The target is FAD assembly factor SdhE from Hyphomicrobiales.

Target sequence: MSGAEAKNLELSERQKRVLFRSCHRGMREMDLLLGRFADAEIDKLSERELDDYERLLEAPDRDVFSWFTGEAATPCLYDTPLLRKIRAFHSHAGPIHT

Starting binder sequence: DEEEIRERIREWDAFYHRSKPFFKSGDPEFAALGRRHKRLFRELVAIFKKYKRSSDKERVLRELDRLMERMDRNIEDFLRVLFRKQAQ

Folding the sequences together gives this model.
Amino acid sequence: MSGAEAKNLELSERQKRVLFRSCHRGMREMDLLLGRFADAEIDKLSERELDDYERLLEAPDRDVFSWFTGEAATPCLYDTPLLRKIRAFHSHAGPIHT
Amino acid sequence: DEEEIRERIREWDAFYHRSKPFFKSGDPEFAALGRRHKRLFRELVAIFKKYKRSSDKERVLRELDRLMERMDRNIEDFLRVLFRKQAQ
Repeated sequence: MSGAEAKNLELSERQKRVLFRSCHRGMREMDLLLGRFADAEIDKLSERELDDYERLLEAPDRDVFSWFTGEAATPCLYDTPLLRKIRAFHSHAGPIHT
Repeated sequence: DEEEIRERIREWDAFYHRSKPFFKSGDPEFAALGRRHKRLFRELVAIFKKYKRSSDKERVLRELDRLMERMDRNIEDFLRVLFRKQAQ
């Protein structure tokens, strides 16, 4: 069993559920936005961060994406350190190609 | 699995319309990503036409998988540009 597989087997049921939901959205950009982050970070999130994440997962994808793009203001309830971690994760991804 | 490819075409077009304000903003990085989107859209339509004509459906589906990886990369690059510009 590889180290990555052993680590996945150690995820809690809550963490597994959040990971699954992050990868199975209704918009591909949301799959990538949340799913890539969760793949990399789910095992490092605190209980409070998971609370905020679960709340974010309940919001409609179009609303959430509009908060990330800045087309709509992020409501206070969703404007959390977790949201800022997700933004930071994607801003540090590898080189941009055109 | 003709309907699956039609759904991919619809989803790719929907991403463009959701992101159009950025592609048309005058920012050169977003403009380049919009041009990549249009190129990938043409390739996706071409694969759909090829799928309908081909006797080797599995080969065309493998070509589609590779194209979908490039489509995902375009979205990831869009997200990266977006968040870097929001950081300052």

All structures and binding outcomes described here are computational predictions, not measurements.

## Trial 1: threonine in place of Phe22

Phe22, in the binder's first helix, rests against the target's Thr69 and Glu71. The threonine variant should, by prediction, bind about as well as the working design, which for now is the starting sequence and remains so. Thr22 makes no consistent contact with the target, suggesting that the aromatic ring adds little here.

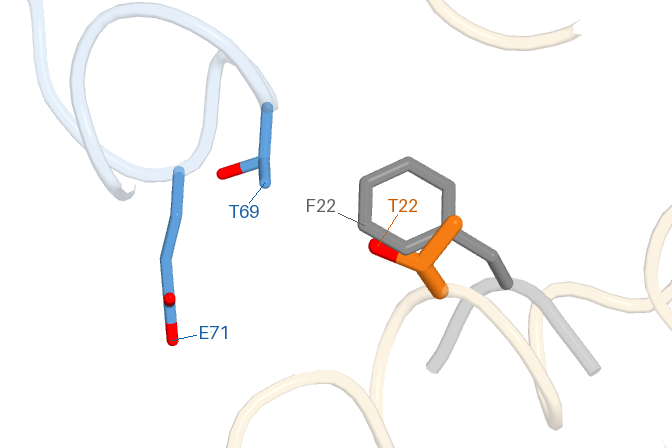
Threonine in place of Phe22 near the target's Thr69 and Glu71, with the old side chain in gray, the new one in orange and target residues in blue. Only one of the repeated predictions is pictured each time, with dashes for its possible hydrogen bonds; some don't hold up in repeat predictions, and the text doesn't count them.

## Trial 2: lysine in place of Ile75

Ile75, in the binder's third helix, lies against the target's Arg28, Glu29 and Leu32. In predicted binding, the lysine variant is severely impaired, and it is set aside. The model cannot place it reliably on the target, so its contacts are unknown. A plausible explanation is that lysine replaces a compact hydrophobic group with a charge that is costly to bury, particularly near Arg28.

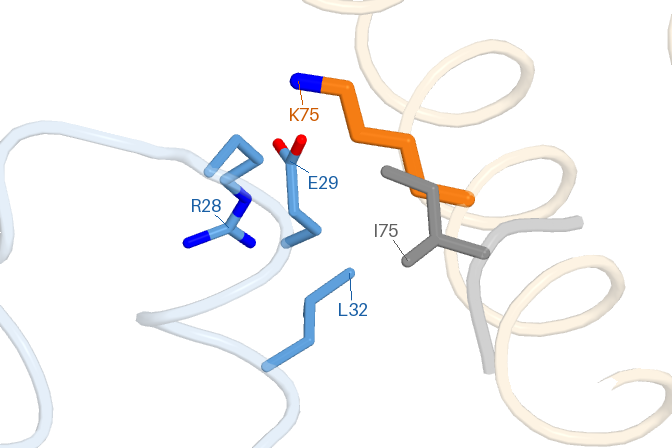
Lysine in place of Ile75, with the target's Arg28, Glu29 and Leu32.

## Trial 3: histidine in place of Phe83

The third-helix residue Phe83 sits among the target's Leu33, Phe68, Arg87, His90 and Ser91. The binder with histidine is predicted to underperform the working design and is not kept. His83 still meets Phe68, Arg87 and Ser91 but loses Leu33 and His90. Its smaller, more polar ring probably fills this partly hydrophobic site less well.

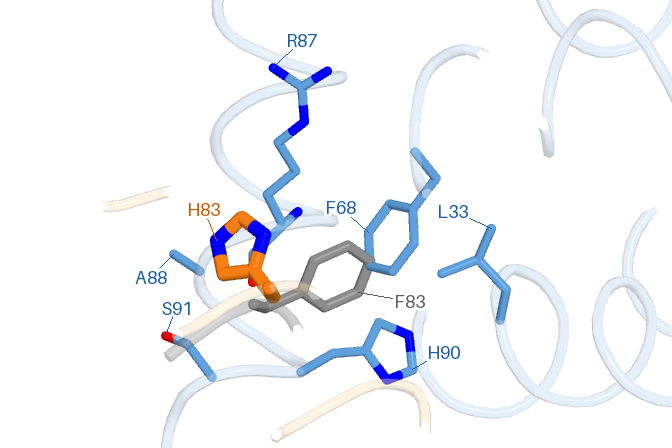
Histidine in place of Phe83, with the target's Leu33, Phe68, Arg87, Ala88, His90 and Ser91.

## Trial 4: leucine in place of Arg18

From the binder's first helix, Arg18 touches the target's Met27 and forms a salt bridge with Glu29, while lying near the similarly charged Arg62. Leucine is likely to be detrimental to modelled binding, and Arg18 stays. Leu18 contacts the target's Phe65 instead, and the binder's Leu79 loses its own contact with that ring. The salt bridge and Met27 contact appear to be worth more than relief from any repulsion by Arg62.

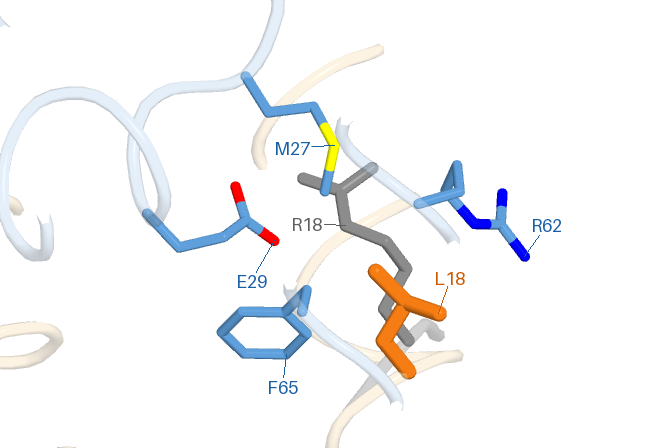
Leucine in place of Arg18, with the target's Met27, Glu29, Arg62 and Phe65.

## Trial 5: glycine in place of Leu79

Leu79, midway along the binding face of the third helix, meets the target's Leu33 and Phe65. Following the mutation, the complex is predicted to be less stable, so the working design is unchanged. Gly79 has no lasting contact with the target. The binder's Leu82 now reaches Phe65, but Phe22 loses the target's Thr69, and Phe83 and Arg84 no longer rest against Ser91. Removing the side chain probably leaves a hydrophobic gap, and glycine may also loosen the helix.

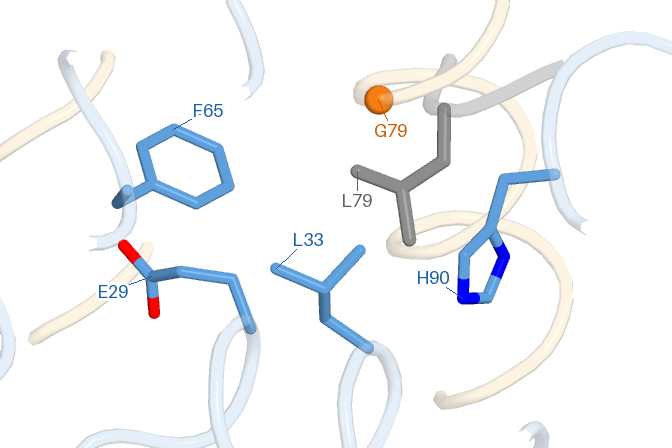
Glycine in place of Leu79, with the target's Glu29, Leu33, Phe65 and His90.

## Trial 6: arginine in place of Asp72

Asp72, in the binder's third helix, forms a salt bridge with the target's Arg28 and touches Leu32. The arginine variant is expected to bind much less tightly than the working design and is discarded. Arg72 keeps the Leu32 contact, but the bridge is gone and its positive charge lies near the target's Arg36. Reversing the charge likely turns attraction into repulsion on this basic patch.

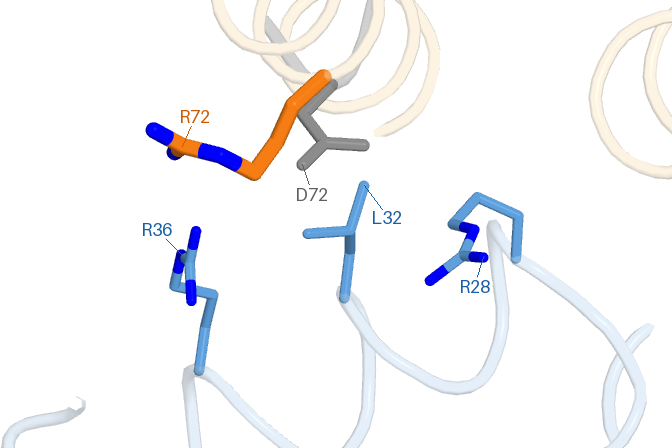
Arginine in place of Asp72, with the target's Arg28, Leu32 and Arg36.

## Trial 7: tryptophan in place of Asp72

This mutation exchanges the small acid that pairs with the target's Arg28 and touches Leu32 for a large, neutral ring system. Modelled binding is strongly impaired, and Asp72 is retained. Trp72 lies against the target's Arg28, Asp31 and Leu32. The binder's Glu11 now forms a salt bridge with Arg28, which Trp12 also touches. These additions evidently do not compensate, perhaps because the bulky ring both removes the original ion pair and disturbs the local fit.

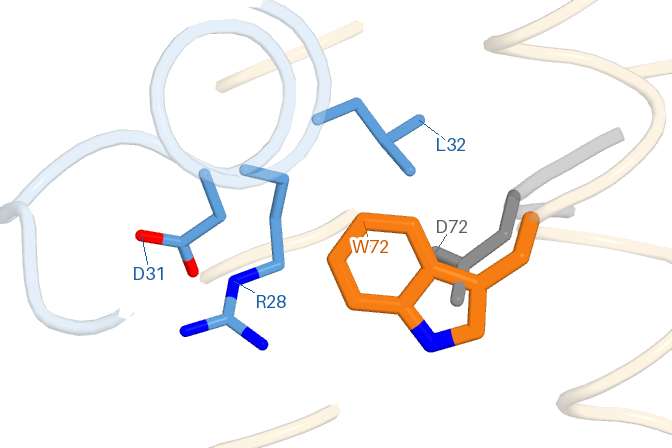
Tryptophan in place of Asp72, with the target's Arg28, Asp31 and Leu32.

## Trial 8: proline in place of Arg36 of the binder

The binder's own Arg36 lies in its second helix and only grazes the target's Thr98. The binder with proline is predicted to fall far short of the working design and is dropped. Pro36 has no regular target contact, and the first helix engages differently. Arg18 loses the target's Met27 and Glu29, Phe15 moves from Glu29 to Phe65, Trp12 meets Glu29, and Glu11 pairs with Arg62. Proline lacks the backbone amide hydrogen that a helix needs, so it probably distorts the scaffold supporting the binding face.

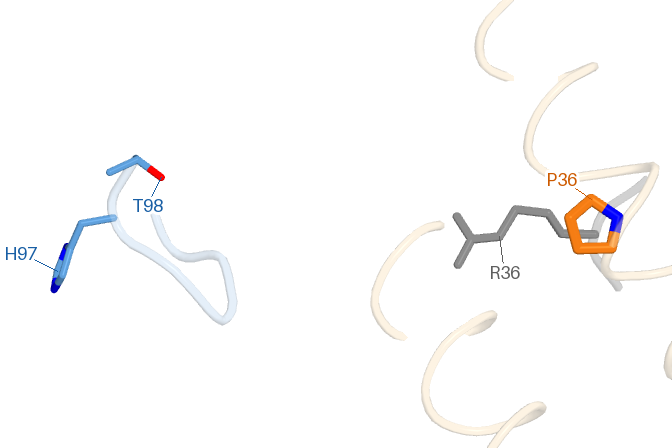
Proline in place of the binder's Arg36, with the target's His97 and Thr98.

## Trial 9: glutamate in place of Asp72

Glutamate keeps the charge with which the binder's Asp72 engages the target's Arg28, beside Leu32, but is longer by a methylene group. The mutation is likely detrimental to predicted binding and is not adopted. Glu72 forms salt bridges with both Arg28 and Arg36 of the target and still touches Leu32, while the binder's Glu11 also contacts Arg28. These contacts do not explain the decline, although a longer, more flexible side chain may cost more to hold in position.

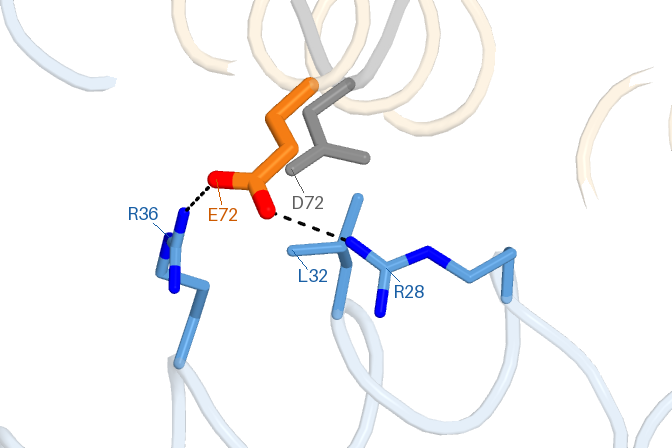
Glutamate in place of Asp72, with the target's Arg28, Leu32 and Arg36.

## Trial 10: glycine in place of Glu76

Glu76, in the binder's third helix, rests against the target's Leu32 and Arg36 and forms a salt bridge with the latter. With glycine, the modelled complex is about equally stable, and the working design stays as it is. Gly76 only brushes those residues, so this salt bridge seems dispensable. The binder's Arg84 also stops resting against the target's Ser91, as in several of the preceding variants, which suggests that this shift alone does not account for their losses.

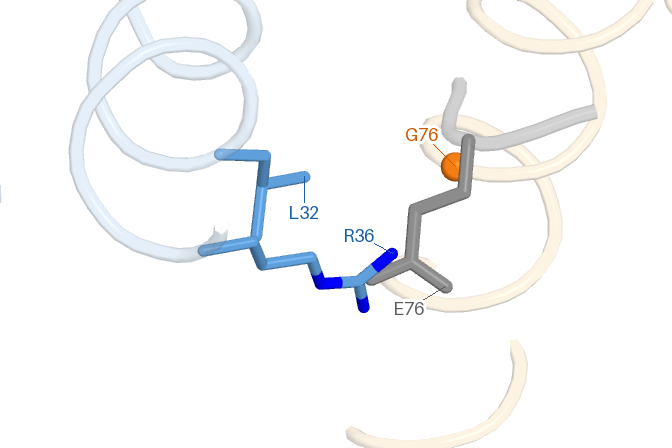
Glycine in place of Glu76, with the target's Leu32 and Arg36.

## Trial 11: glutamine in place of Leu79

Here a polar amide replaces the binder's leucine that contacts the target's Leu33 and Phe65. The glutamine variant should bind less tightly than the working design, according to the model, and is not carried forward. Gln79 keeps Leu33 and hydrogen-bonds to the backbone of the target's Glu29, but loses Phe65. The binder's Phe83 also loses Arg87. As with glycine, reduced hydrophobic contact is the probable cause, and the hydrogen bond does not appear to repay it.

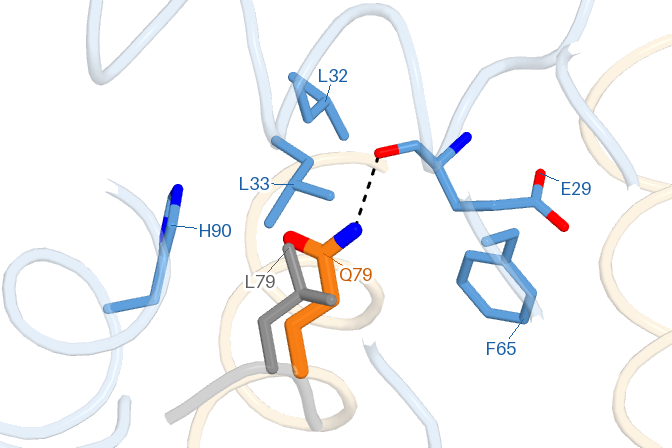
Glutamine in place of Leu79, with the target's Glu29, Leu32, Leu33, Phe65 and His90.

## Trial 12: asparagine in place of Asp72

Asparagine has nearly the shape of the binder's Asp72, which touches the target's Leu32 and pairs with Arg28, but carries no charge. Predicted binding is impaired, and the aspartate stays. Asn72 keeps Leu32 but loses the salt bridge, while the binder's Arg73 gains a contact with the target's His97. Taken together, the variants at this position suggest that both negative charge and short length matter. Altering either has a cost, and a large side chain without the negative charge costs much more.

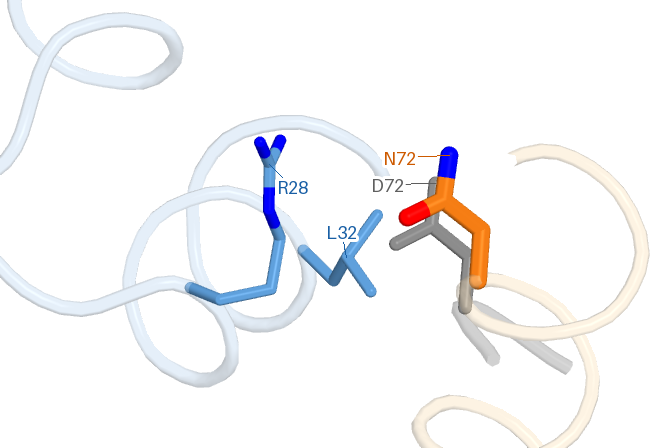
Asparagine in place of Asp72, with the target's Arg28 and Leu32.

## Trial 13: glycine in place of Arg84

Near the end of the binder's third helix, Arg84 touches the target's Ser91 and hydrogen-bonds to the backbone of Ser91 and Ala93. The binder with glycine roughly matches the working design in the prediction and does not replace it. Gly84 retains only a glancing contact with Ser91. The lost hydrogen bonds probably contribute little, as is common at an interface edge where water can substitute for them.

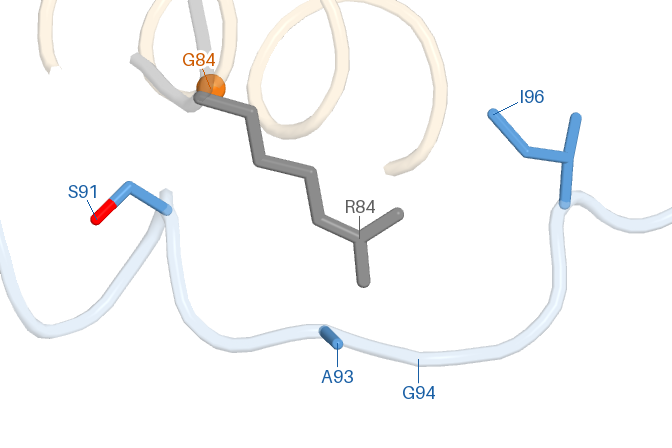
Glycine in place of Arg84, with the target's Ser91, Ala93, Gly94 and Ile96.

## Trial 14: arginine in place of Pro21

Pro21 sits in the binder's first helix and makes no consistent contact with the target. Arginine is likely beneficial for modelled binding, and this variant becomes the working design. Arg21 reaches Glu71, in a target loop, lying against it and forming a salt bridge. The long basic side chain seems well suited to this acid. Removing a proline may also steady the helix, and the trial does not separate the two effects.

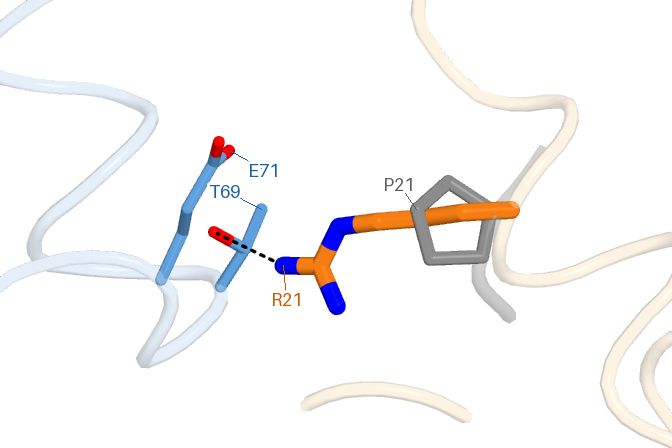
Arginine in place of Pro21, with the target's Thr69 and Glu71.

## Trial 15: leucine in place of Arg80

In the working design, which now carries Arg21, the third-helix residue Arg80 touches the target's Gly94. Following the mutation, the complex is predicted to be about as stable as before, and Arg80 is left in place. Leu80 contacts the target's Ser91 instead, and the binder's Arg18 comes near the positive charge of Arg62. Position 80 appears to trade one peripheral contact for another with little consequence.

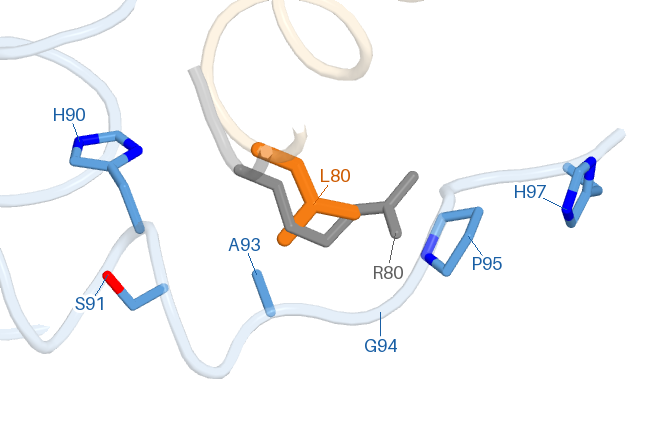
Leucine in place of Arg80, with the target's His90, Ser91, Ala93, Gly94, Pro95 and His97.

## Trial 16: phenylalanine in place of Leu79

The binder's Leu79 now lies against the target's Leu32, Leu33 and Phe65. The phenylalanine variant is expected to bind more tightly and becomes the working design, with Arg21 retained. Phe79 keeps Leu33 and Phe65, gives up Leu32, and reaches Glu29 and His90. Elsewhere, the binder's Phe22 gains the target's Glu71, Arg18 touches Arg62 despite their like charges, and Gln86 no longer rests against Thr69. The larger ring probably fills the hydrophobic site more completely, consistent with the losses for glycine and glutamine.

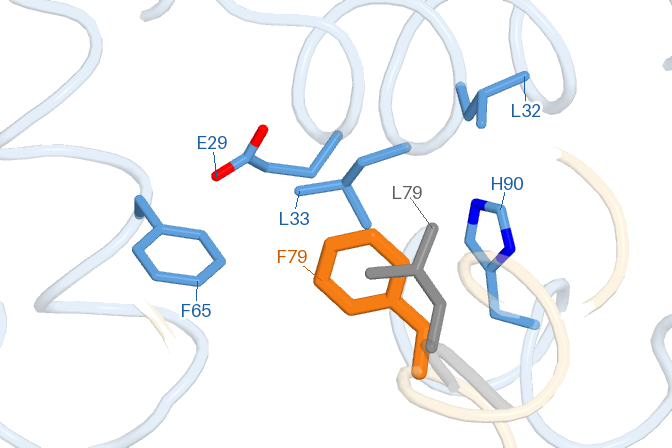
Phenylalanine in place of Leu79, with the target's Glu29, Leu32, Leu33, Phe65 and His90.

## Trial 17: asparagine in place of Phe79

The binder's Phe79 spans the target's Glu29, Leu33, Phe65 and His90. In computed binding, the asparagine variant is impaired, so Phe79 stays. Asn79 hydrogen-bonds to the backbone of Glu29 but gives up the ring's packing. The binder's Arg21 and Phe22 also no longer rest against Glu71, and new contacts from Glu76 to the target's Leu32 and from Asp77 to Ile96 do not make up the difference. As with glutamine, a polar bond seems a poor substitute for hydrophobic bulk here.

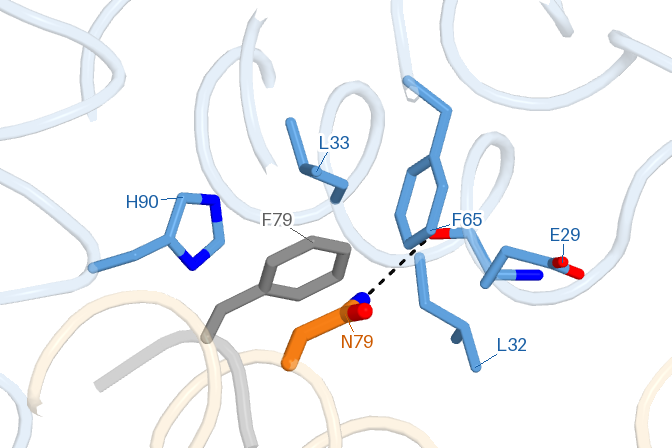
Asparagine in place of Phe79, with the target's Glu29, Leu32, Leu33, Phe65 and His90.

## Trial 18: valine in place of Ile75

The binder's Ile75 still contacts the target's Arg28, Glu29 and Leu32, and valine is similarly branched but a carbon smaller. The binder with valine is predicted to underperform the working design and is not kept. Val75 holds Glu29 and Leu32 but no longer reaches Arg28. The binder's Arg8 also loses Arg28, and Arg18 loses Arg62. Together with the much larger penalty for lysine, this suggests that the site needs a nonpolar side chain with isoleucine's reach.

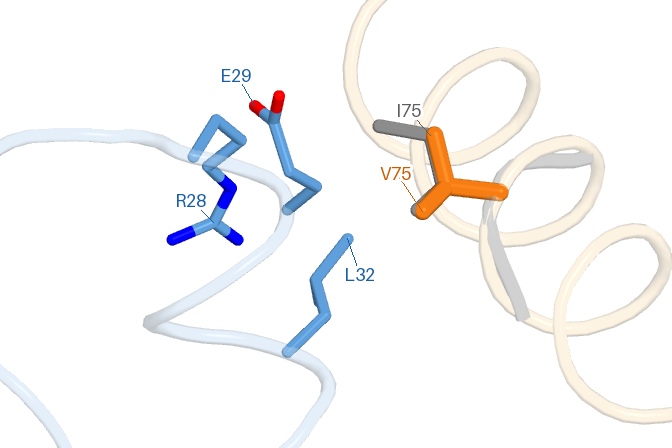
Valine in place of Ile75, with the target's Arg28, Glu29 and Leu32.

## The final design and the target's preferences

The best design carries arginine in place of Pro21 and phenylalanine in place of Leu79. It is predicted to bind much better than the starting binder, and its interface is modelled with confidence.

Final binder sequence: DEEEIRERIREWDAFYHRSKRFFKSGDPEFAALGRRHKRLFRELVAIFKKYKRSSDKERVLRELDRLMERMDRNIEDFFRVLFRKQAQ

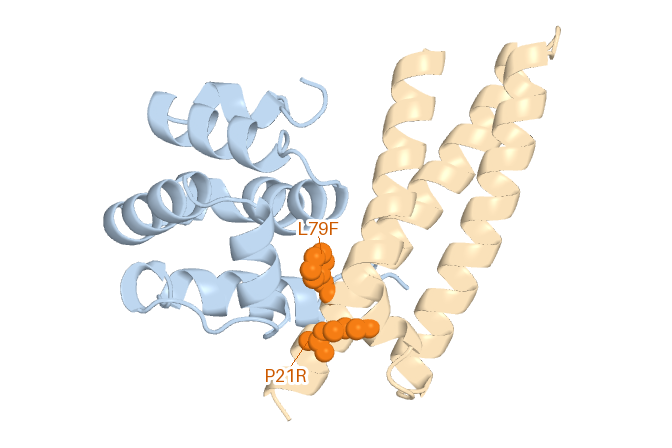
The final complex, with the target in pale blue, the binder in pale orange and the side chains that differ from the start as orange spheres.

The predictions favor a hydrophobic stripe along the binder's third helix. Isoleucine at position 75 lies against the target's Arg28, Glu29 and Leu32, while phenylalanines at 79 and 83 cover the surface formed by Leu33, Phe65, Phe68 and His90. Around this stripe, they favor specific charges: aspartate at binder position 72 for the target's Arg28, arginine at 18 for Glu29, and arginine at 21 for Glu71. Binder positions 22, 76, 80 and 84 each tolerate the single substitution tried, so their contacts appear less important.

The predictions disfavor smaller or more polar side chains at 75, 79 and 83, even where a hydrogen bond is gained. They also disfavor removing the charge at 18, neutralizing, reversing or lengthening the acid at 72, and placing proline at 36 in the binder's second helix, even though that position hardly meets the target.